# Designing a nanobody against an archaeal Hsp20 protein

The target, an Hsp20/alpha crystallin family protein from a Nitrososphaerales archaeon: MGEDETIETIKEIGKRIERLAKDPLESSTFFEFLYDAEKKELVPLTHIHETYDELIVKFDLPCVRREDIDIKCTDEILTIKARMTKGCRLTPFHSSKELEFERYRKSIRLPVLVDTDNAVATFKNGVLEIRLPKRSHGSEVKME

The starting binder, a 112-residue nanobody: EVQLVESGGGLVQAGGSLRLSCVASGIIDSDDIMAWYRQPPGNERDWVATIRGDRIAYADSVKGRFTVSRDNAKNTLYLQMNSLEPEDTATYYCWDYDFQIWGQGTLVTVSS

Computed backbone of the complex, before any changes:
């Protein structure tokens, strides 16, 4: 087995891993589930990451200004809405047609209870990041 | 952490039926996008069906034979498979959009 065969095998494994990781989001059929033509609403690309202390939720919101983002969070549900900038059009994934969207909308049932009083949101480079501290299980009681 | 667990796989004769279940360990929003995929032995993972609310789409190879449904009270996604063919032999996986997670899979073997 030469170096060229080994390199080719590694490239094939890499392509297989990439397809598995991108599978549902890379399909043109999948776009039909992200877009509501009647409401002109789009589901943003969403990433949820849980750490020991926090739940971190990220939304890709191109064509959105910070002041047009509305974030509502209970200890169980996170909802975002974001009005799109006038005149901004998106080419949907795997589509050559531009579609006009009025807003992004997404609701998520949180997998853990969160402390909304200490939630922090940042918006940079079209990405909304929301850090939601998990609820603590109470205070430790010390003996004296 | 949310986990997906598939069950209901097994050995079945061609022409038979099976119902697969995908149970989520956490509450799933009814507006969440979920999907079924399958991986035939020695092959790539293939899309089977996707659901969001009342909207469902199927791969051409399974239309008319497979039906997806969801029981939100049980946080469970179902795949009813009828008129099974040997080509339907695969490990079936459930996928969730909000959490970007896969289940462990359940094996379906269809014998001729």
């Amino acid at each position: 087995m030469g170096e060229d065969e080994t390199i080719e095998t590694i490239k094939e494994i890499g392509k297989r891993i990439e397809r598995l990781a991108k599978d549902p989001l890379e399909s043109s059929t999948f776009f039909e589930f992200l877009y509501d033509a009647e409401k002109k609403e789009l589901v943003p690309l969403t990433h949820i990451h849980e750490t020991y202390d926090e739940l971190i939720v990220k939304f890709d919101l191109p064509c959105v200004r910070r002041e047009d983002i509305d974030i509502k969070c209970t200890d169980e549900i996170l909802t975002i809405k974001a009005r799109m900038t006038k005149g901004c059009r998106l080419t949907p994934f795997h589509s050559s047609k531009e579609l006009e969207f009025e807003r992004y909308r997404k609701s998520i049932r949180l997998p853990v209870l969160v402390d909304t009083d200490n939630a922090v949101a940042t918006f940079k480079n079209g990405v909304l990041e929301i850090r939601l501290p998990k609820r603590s299980h109470g205070s430790e009681v010390k003996m004296e | 952490e949310v986990q997906l667990v598939e069950s209901g796989g097994g050995l079945v004769q061609a022409g038979g039926s099976l119902r697969l279940s995908c149970v989520a360990s956490g509450i799933i929003d009814s507006d969440d996008i979920m999907a079924w995929y399958r991986q035939p032995p020695g092959n790539e993972r293939d899309w089977v069906a996707t659901i969001r609310g009342d909207r469902i789409a199927y791969a051409d190879s399974v239309k008319g034979r497979f039906t997806v449904s969801r029981d939100n009270a049980k946080n469970t996604l179902y795949l009813q498979m009828n008129s099974l063919e040997p080509e339907d032999t695969a490990t079936y996986y459930c996928w969730d959009y909000d959490f970007q997670i896969w289940g462990q899979g359940t094996l379906v073997t269809v014998s001729s």

The site spans a largely helical stretch of the target, including Pro24, Phe30 and Phe33, and strands around Ile48 and Ile108. Numbering is sequential along each chain and follows no antibody scheme. All structures and binding outcomes are computed, with no experiment behind them.

Each variant is built on the incumbent, the best design so far, and replaces it only if predicted to be better. Mutations always refer to the binder.

## CDR3 and CDR2

Would you expect p.Phe99Met to destabilise the complex?

Prediction: Yes, the complex is likely destabilised. Binder Phe99, in CDR3, rests against target Ile48 and Pro111, whereas the methionine variant has no reliable modelled position. A flexible chain may cover this nonpolar patch less well than a ring.

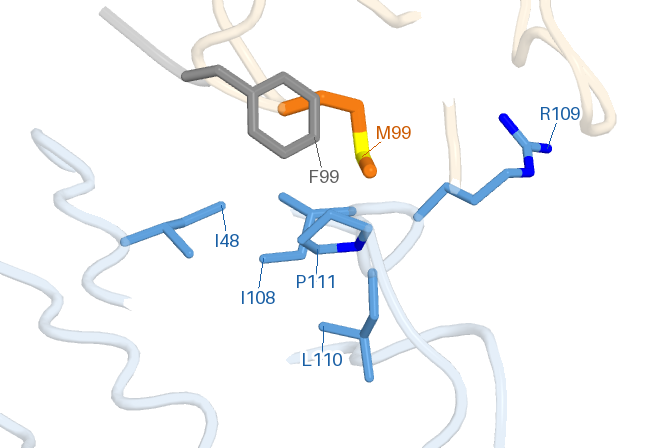
Close-up of p.Phe99Met, with the old side chain gray, the new one orange and target residues, including Ile48 and Pro111, blue. The close-ups each come from a single predicted structure, whose polar contacts are dashed; only those that persist from model to model count as bonds in the text.

Should you prioritize p.Arg52Glu when choosing binders to make?

Prediction: No, deprioritize it; predicted binding falls sharply. In CDR2, Arg52 lies against target Phe33 and hydrogen-bonds to its backbone. The variant cannot be placed confidently, perhaps because glutamate brings a negative charge beside an aromatic ring and backbone carbonyls.

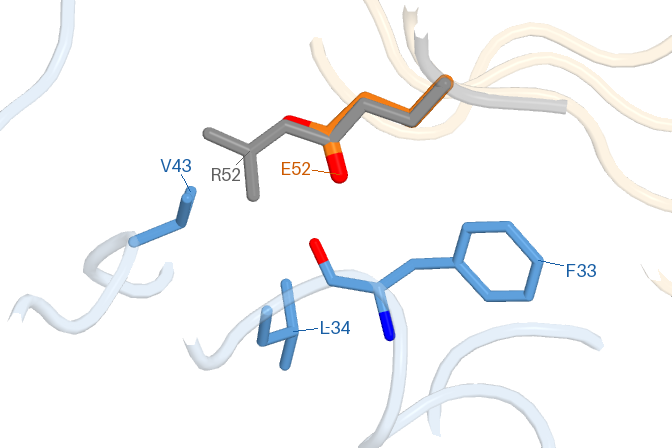
The p.Arg52Glu variant laid onto the earlier design's pose, with target Phe33, Leu34 and Val43.

Could p.Arg52Gly with p.Arg55Tyr boost affinity?

Prediction: No, the pair likely reduces binding greatly. Both binder arginines touch target Phe33, and Arg55 also hydrogen-bonds to the backbone of target Glu32 and Tyr35. No dependable arrangement emerges for the variant. Uncovering Phe33 is a plausible cause, though neither mutation can be blamed separately.

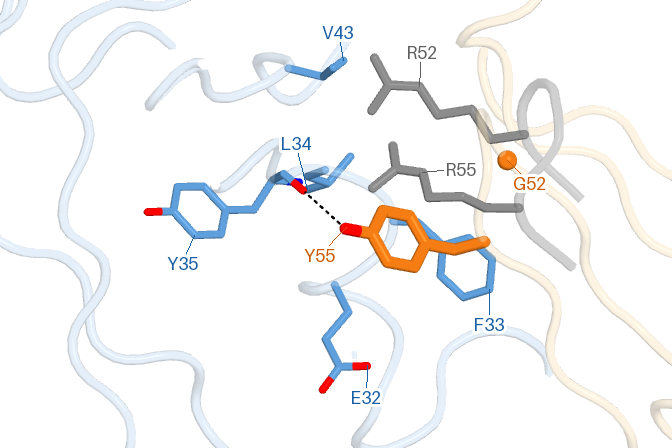
Mutations p.Arg52Gly and p.Arg55Tyr with target Glu32, Phe33 and Tyr35.

True or false: p.Phe99Ile strengthens binding.

Prediction: False; modelled binding gets weaker. Binder residue 99 trades target Ile48 and Pro111 for Ile108, while binder Asp98 and Gln100 settle against target Lys106 and Ile48, respectively. As with methionine, hydrophobicity alone seems a poor substitute for an aromatic ring.

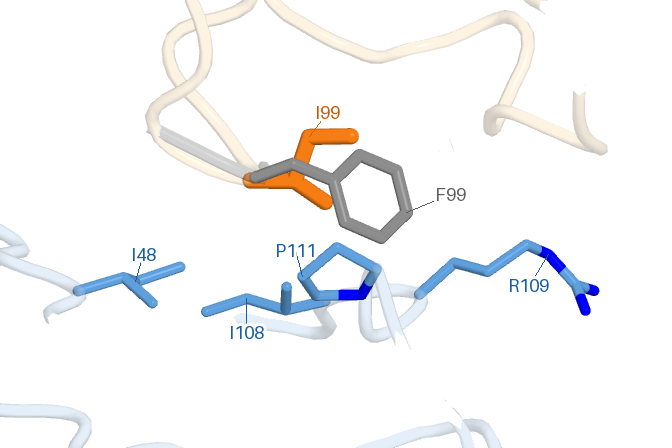
Mutation p.Phe99Ile, with the old binder laid onto the new pose, beside target Ile48, Ile108 and Pro111.

## CDR1

Would you expect p.Ile33Thr to destabilise the complex?

Prediction: Yes, stability likely drops. Binder Ile33 nestles against target Phe30 and Phe33; with threonine, the binding geometry is uncertain. A smaller, more polar side chain probably suits these rings less well.

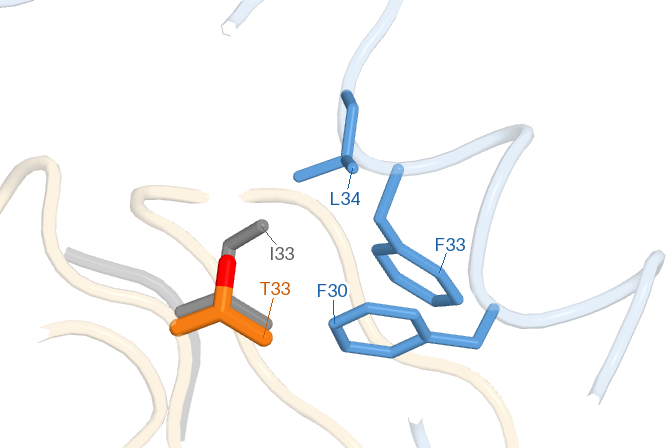
Mutation p.Ile33Thr with target Phe30, Phe33 and Leu34.

Should you prioritize a variant combining p.Asp31Ser and p.Asp32Tyr?

Prediction: Yes; predicted binding rises, and this becomes the incumbent. The binder's aspartates only graze target Lys106, whereas Ser31 and Tyr32 each contact target Ile108 and hydrogen-bond to the backbone of target Arg109. Tyr32 also leans on that arginine.

Elsewhere, binder Thr50 reaches target Phe30, and binder Tyr97 and Asp98 gain hydrogen bonds to the target backbone at Leu45 and Ile48, although binder Val2 leaves target Pro111. Neutral residues probably fit against the strand more easily than carboxylates, which are costly to strip of water. The credit belongs to the pair.

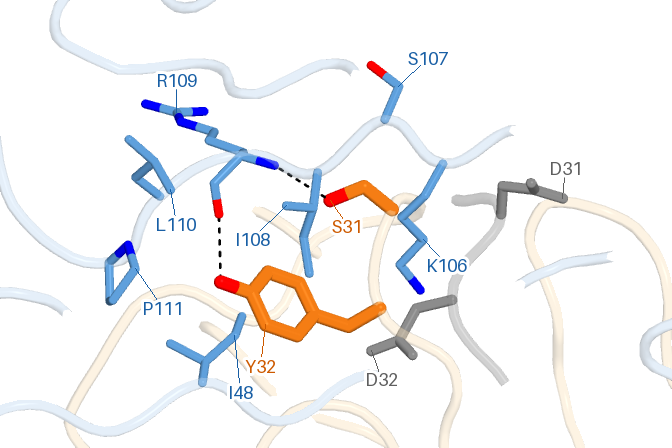
Mutations p.Asp31Ser and p.Asp32Tyr with target Lys106, Ile108 and Arg109.

Could p.Asp29Ser boost affinity?

Prediction: No, it likely reduces binding greatly. Binder Asp29 sits against target Arg109, which serine hardly reaches. Binder Ile27 also loses that arginine, and binder Ser31 and Asp98 lose their packing with target Ile108. The negative charge may hold the loop in place beside the positive arginine.

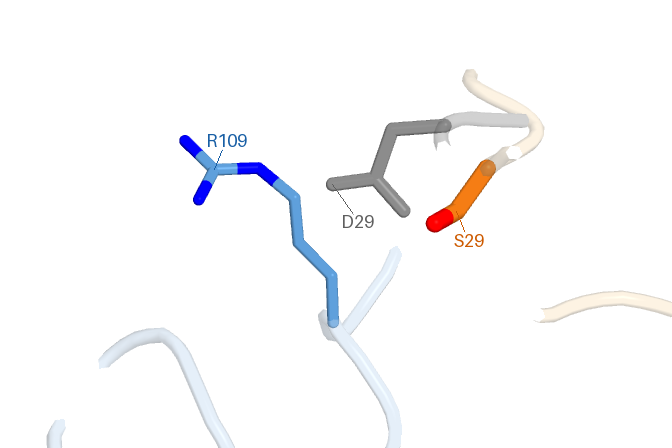
Mutation p.Asp29Ser with target Arg109.

## Around target Phe33, Ile108 and Ile48

True or false: p.Arg52His strengthens binding.

Prediction: True; computed binding improves, and the mutation is kept. Binder His52 still meets target Phe33 but lacks arginine's hydrogen bond to the backbone, so the contacts alone do not explain the gain. A compact ring may suit Phe33 better than either flexible arginine or charged glutamate.

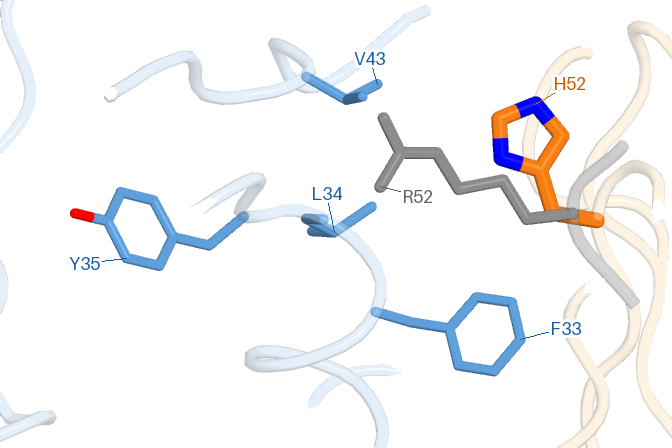
Mutation p.Arg52His with target Phe33, Leu34 and Tyr35.

Would you expect p.Ser31Ile to destabilise the complex?

Prediction: Yes, the complex is likely much less stable. Binder Ser31 fits against target Ile108 and hydrogen-bonds to the backbone of target Arg109. The variant finds no convincing placement, possibly because isoleucine adds branched bulk and lacks a hydroxyl.

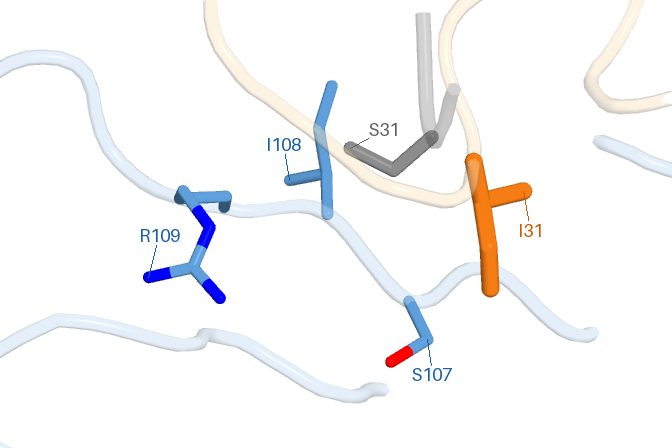
The p.Ser31Ile variant laid onto the earlier design's pose, with target Ser107, Ile108 and Arg109.

Does p.Phe99Tyr deserve priority?

Prediction: Yes; expected binding rises, and the mutation joins the incumbent. Binder Tyr99 stays on target Ile48 but no longer packs against Pro111. The aromatic ring is preserved, yet no hydrogen bond appears for the added hydroxyl, leaving the gain unexplained.

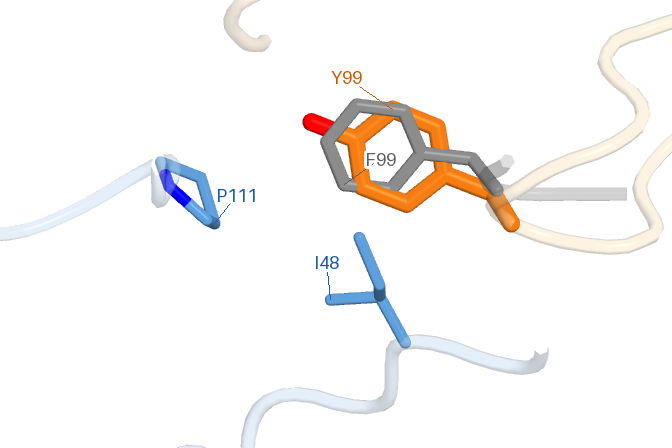
Mutation p.Phe99Tyr with target Ile48 and Pro111.

Could p.Ile33Asp with p.Tyr99Phe boost affinity?

Prediction: No, binding likely falls steeply. In the incumbent, Tyr99 contacts target Ile48, while Ile33 only brushes target Phe30, Leu34, Val43 and Lys106. The variant has no trustworthy geometry. Reverting residue 99 alone would merely restore the previous incumbent, so a charge in the mostly nonpolar surroundings of binder residue 33 probably adds to the loss.

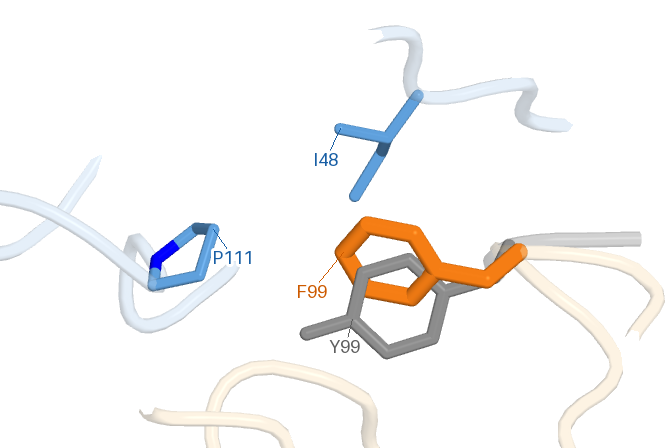
Mutation p.Tyr99Phe with target Ile48 and Pro111.

True or false: p.Ser31Leu strengthens binding.

Prediction: False; predicted binding is far weaker. Binder Leu31 meets target Ser107, giving up serine's contact with Ile108 and its hydrogen bond to the Arg109 backbone. Binder Tyr32 and Asp98 also come away from target Ile108, again suggesting that bulk here disturbs the fit.

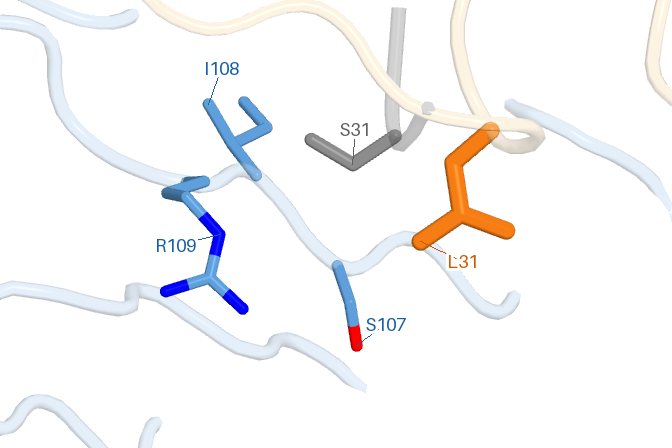
Mutation p.Ser31Leu with target Ser107, Ile108 and Arg109.

Would you expect p.Tyr99Asp to destabilise the complex?

Prediction: Yes, a large loss of stability is expected. Aspartate only skims target His47 and Ile48, where tyrosine rests on Ile48. Binder Thr50 loses target Phe30, and binder Tyr97 loses its hydrogen bonds to the backbone of target Pro44 and Leu45. A short, charged group seems ill suited to this nonpolar spot.

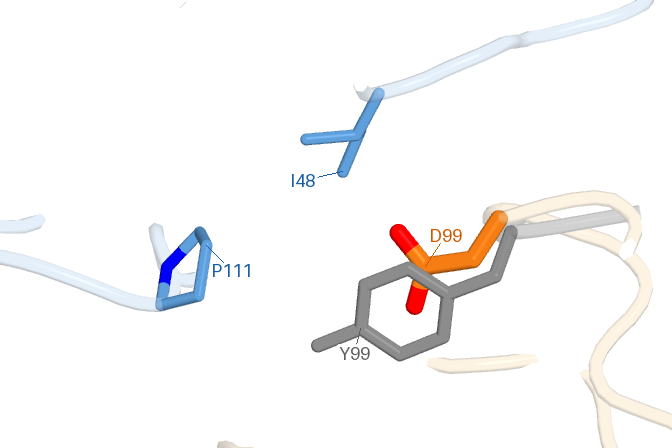
Mutation p.Tyr99Asp with target Ile48 and Pro111.

## Around target Phe30 and the neighbouring strands

Should you prioritize p.Tyr32Met together with p.Tyr97Leu?

Prediction: No; modelled binding drops sharply. Binder Tyr32 engages target Ile48, Ile108 and the Arg109 backbone, whereas methionine makes no lasting contact. Binder Tyr97 lies against target Phe30, Leu34 and Leu45 and hydrogen-bonds to the Pro44 and Leu45 backbone; leucine makes only glancing contacts.

Binder Asp29 and Ser31 lose contacts too, although binder Asp98 gains packing with target Thr46 and Ile48. Both tyrosines may matter, but their effects cannot be separated.

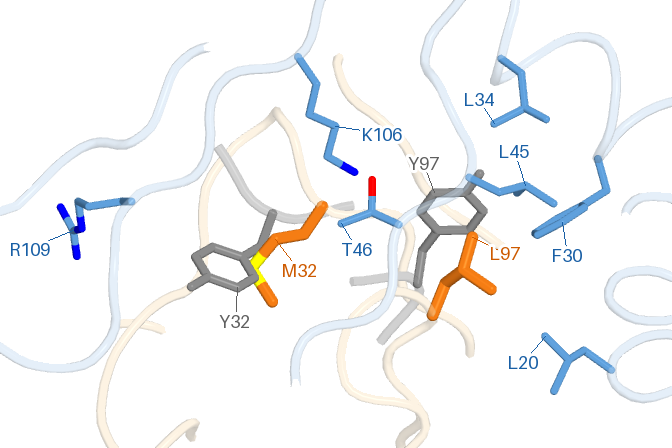
Mutations p.Tyr32Met and p.Tyr97Leu with target Phe30, Leu34, Leu45 and Arg109.

Could p.Ser31Pro with p.Tyr99Phe boost affinity?

Prediction: No, the pair likely weakens binding severely. The incumbent's Ser31 engages target Ile108 and Arg109, and its Tyr99 meets target Ile48; the variant cannot be positioned reliably. Proline lacks both a hydroxyl and a backbone NH and constrains the loop, which may compound the cost of reverting residue 99.

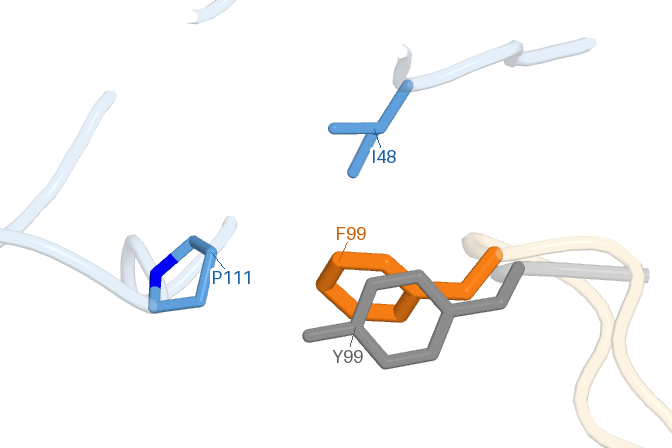
Mutation p.Tyr99Phe beside target Ile48 and Pro111.

True or false: p.Thr50Tyr strengthens binding.

Prediction: False; predicted binding is essentially unchanged, so the incumbent stays. In CDR2, Tyr50 keeps threonine's contacts with target Phe30 and Phe33 and adds Thr29, but binder Arg55 loses its hydrogen bond to the backbone of target Glu32. These changes may cancel out.

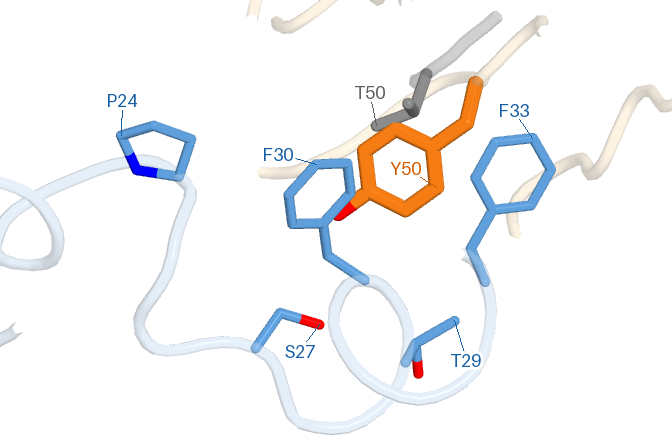
Mutation p.Thr50Tyr with target Thr29, Phe30 and Phe33.

## The whole interface

The best design carries p.Asp31Ser, p.Asp32Tyr, p.Arg52His and p.Phe99Tyr. It is predicted to bind far better than the starting nanobody, with a confidently modelled interface.

Its sequence: EVQLVESGGGLVQAGGSLRLSCVASGIIDSSYIMAWYRQPPGNERDWVATIHGDRIAYADSVKGRFTVSRDNAKNTLYLQMNSLEPEDTATYYCWDYDYQIWGQGTLVTVSS

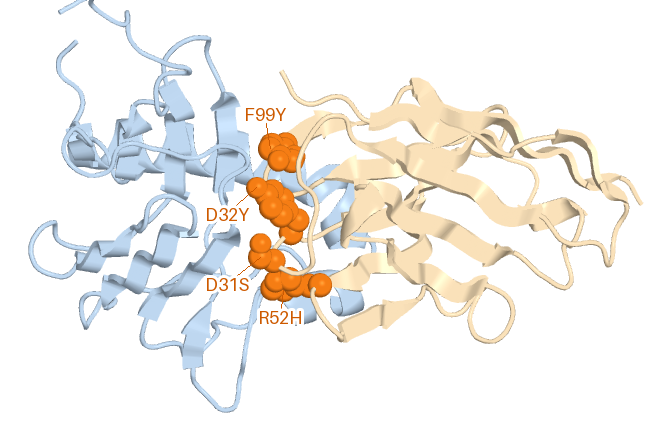
The final complex, with the target pale blue, the binder pale orange and side chains that differ from the start as orange spheres.

Along the target's strands, the predictions favor a binder with acidic Asp29, which forms a salt bridge with target Arg109, and small, polar Ser31 paired with aromatic Tyr32 against target Ile108. Binder position 99 does best with an aromatic ring, preferably tyrosine, on target Ile48.

Around target Phe30 and Phe33, they favor histidine at binder position 52 and nonpolar isoleucine at 33, while 50 accepts threonine or tyrosine. Binder Arg55 and Tyr97 combine packing with hydrogen bonds to the target backbone and look worth keeping, though neither is mutated alone. Binder Tyr37, Trp47, Trp95 and Trp102 add untested aromatic contacts along the helical stretch.

The predictions argue against bulk or proline at binder position 31, serine at 29, polar replacements at 33, glutamate at 52 and loss of the ring at 99.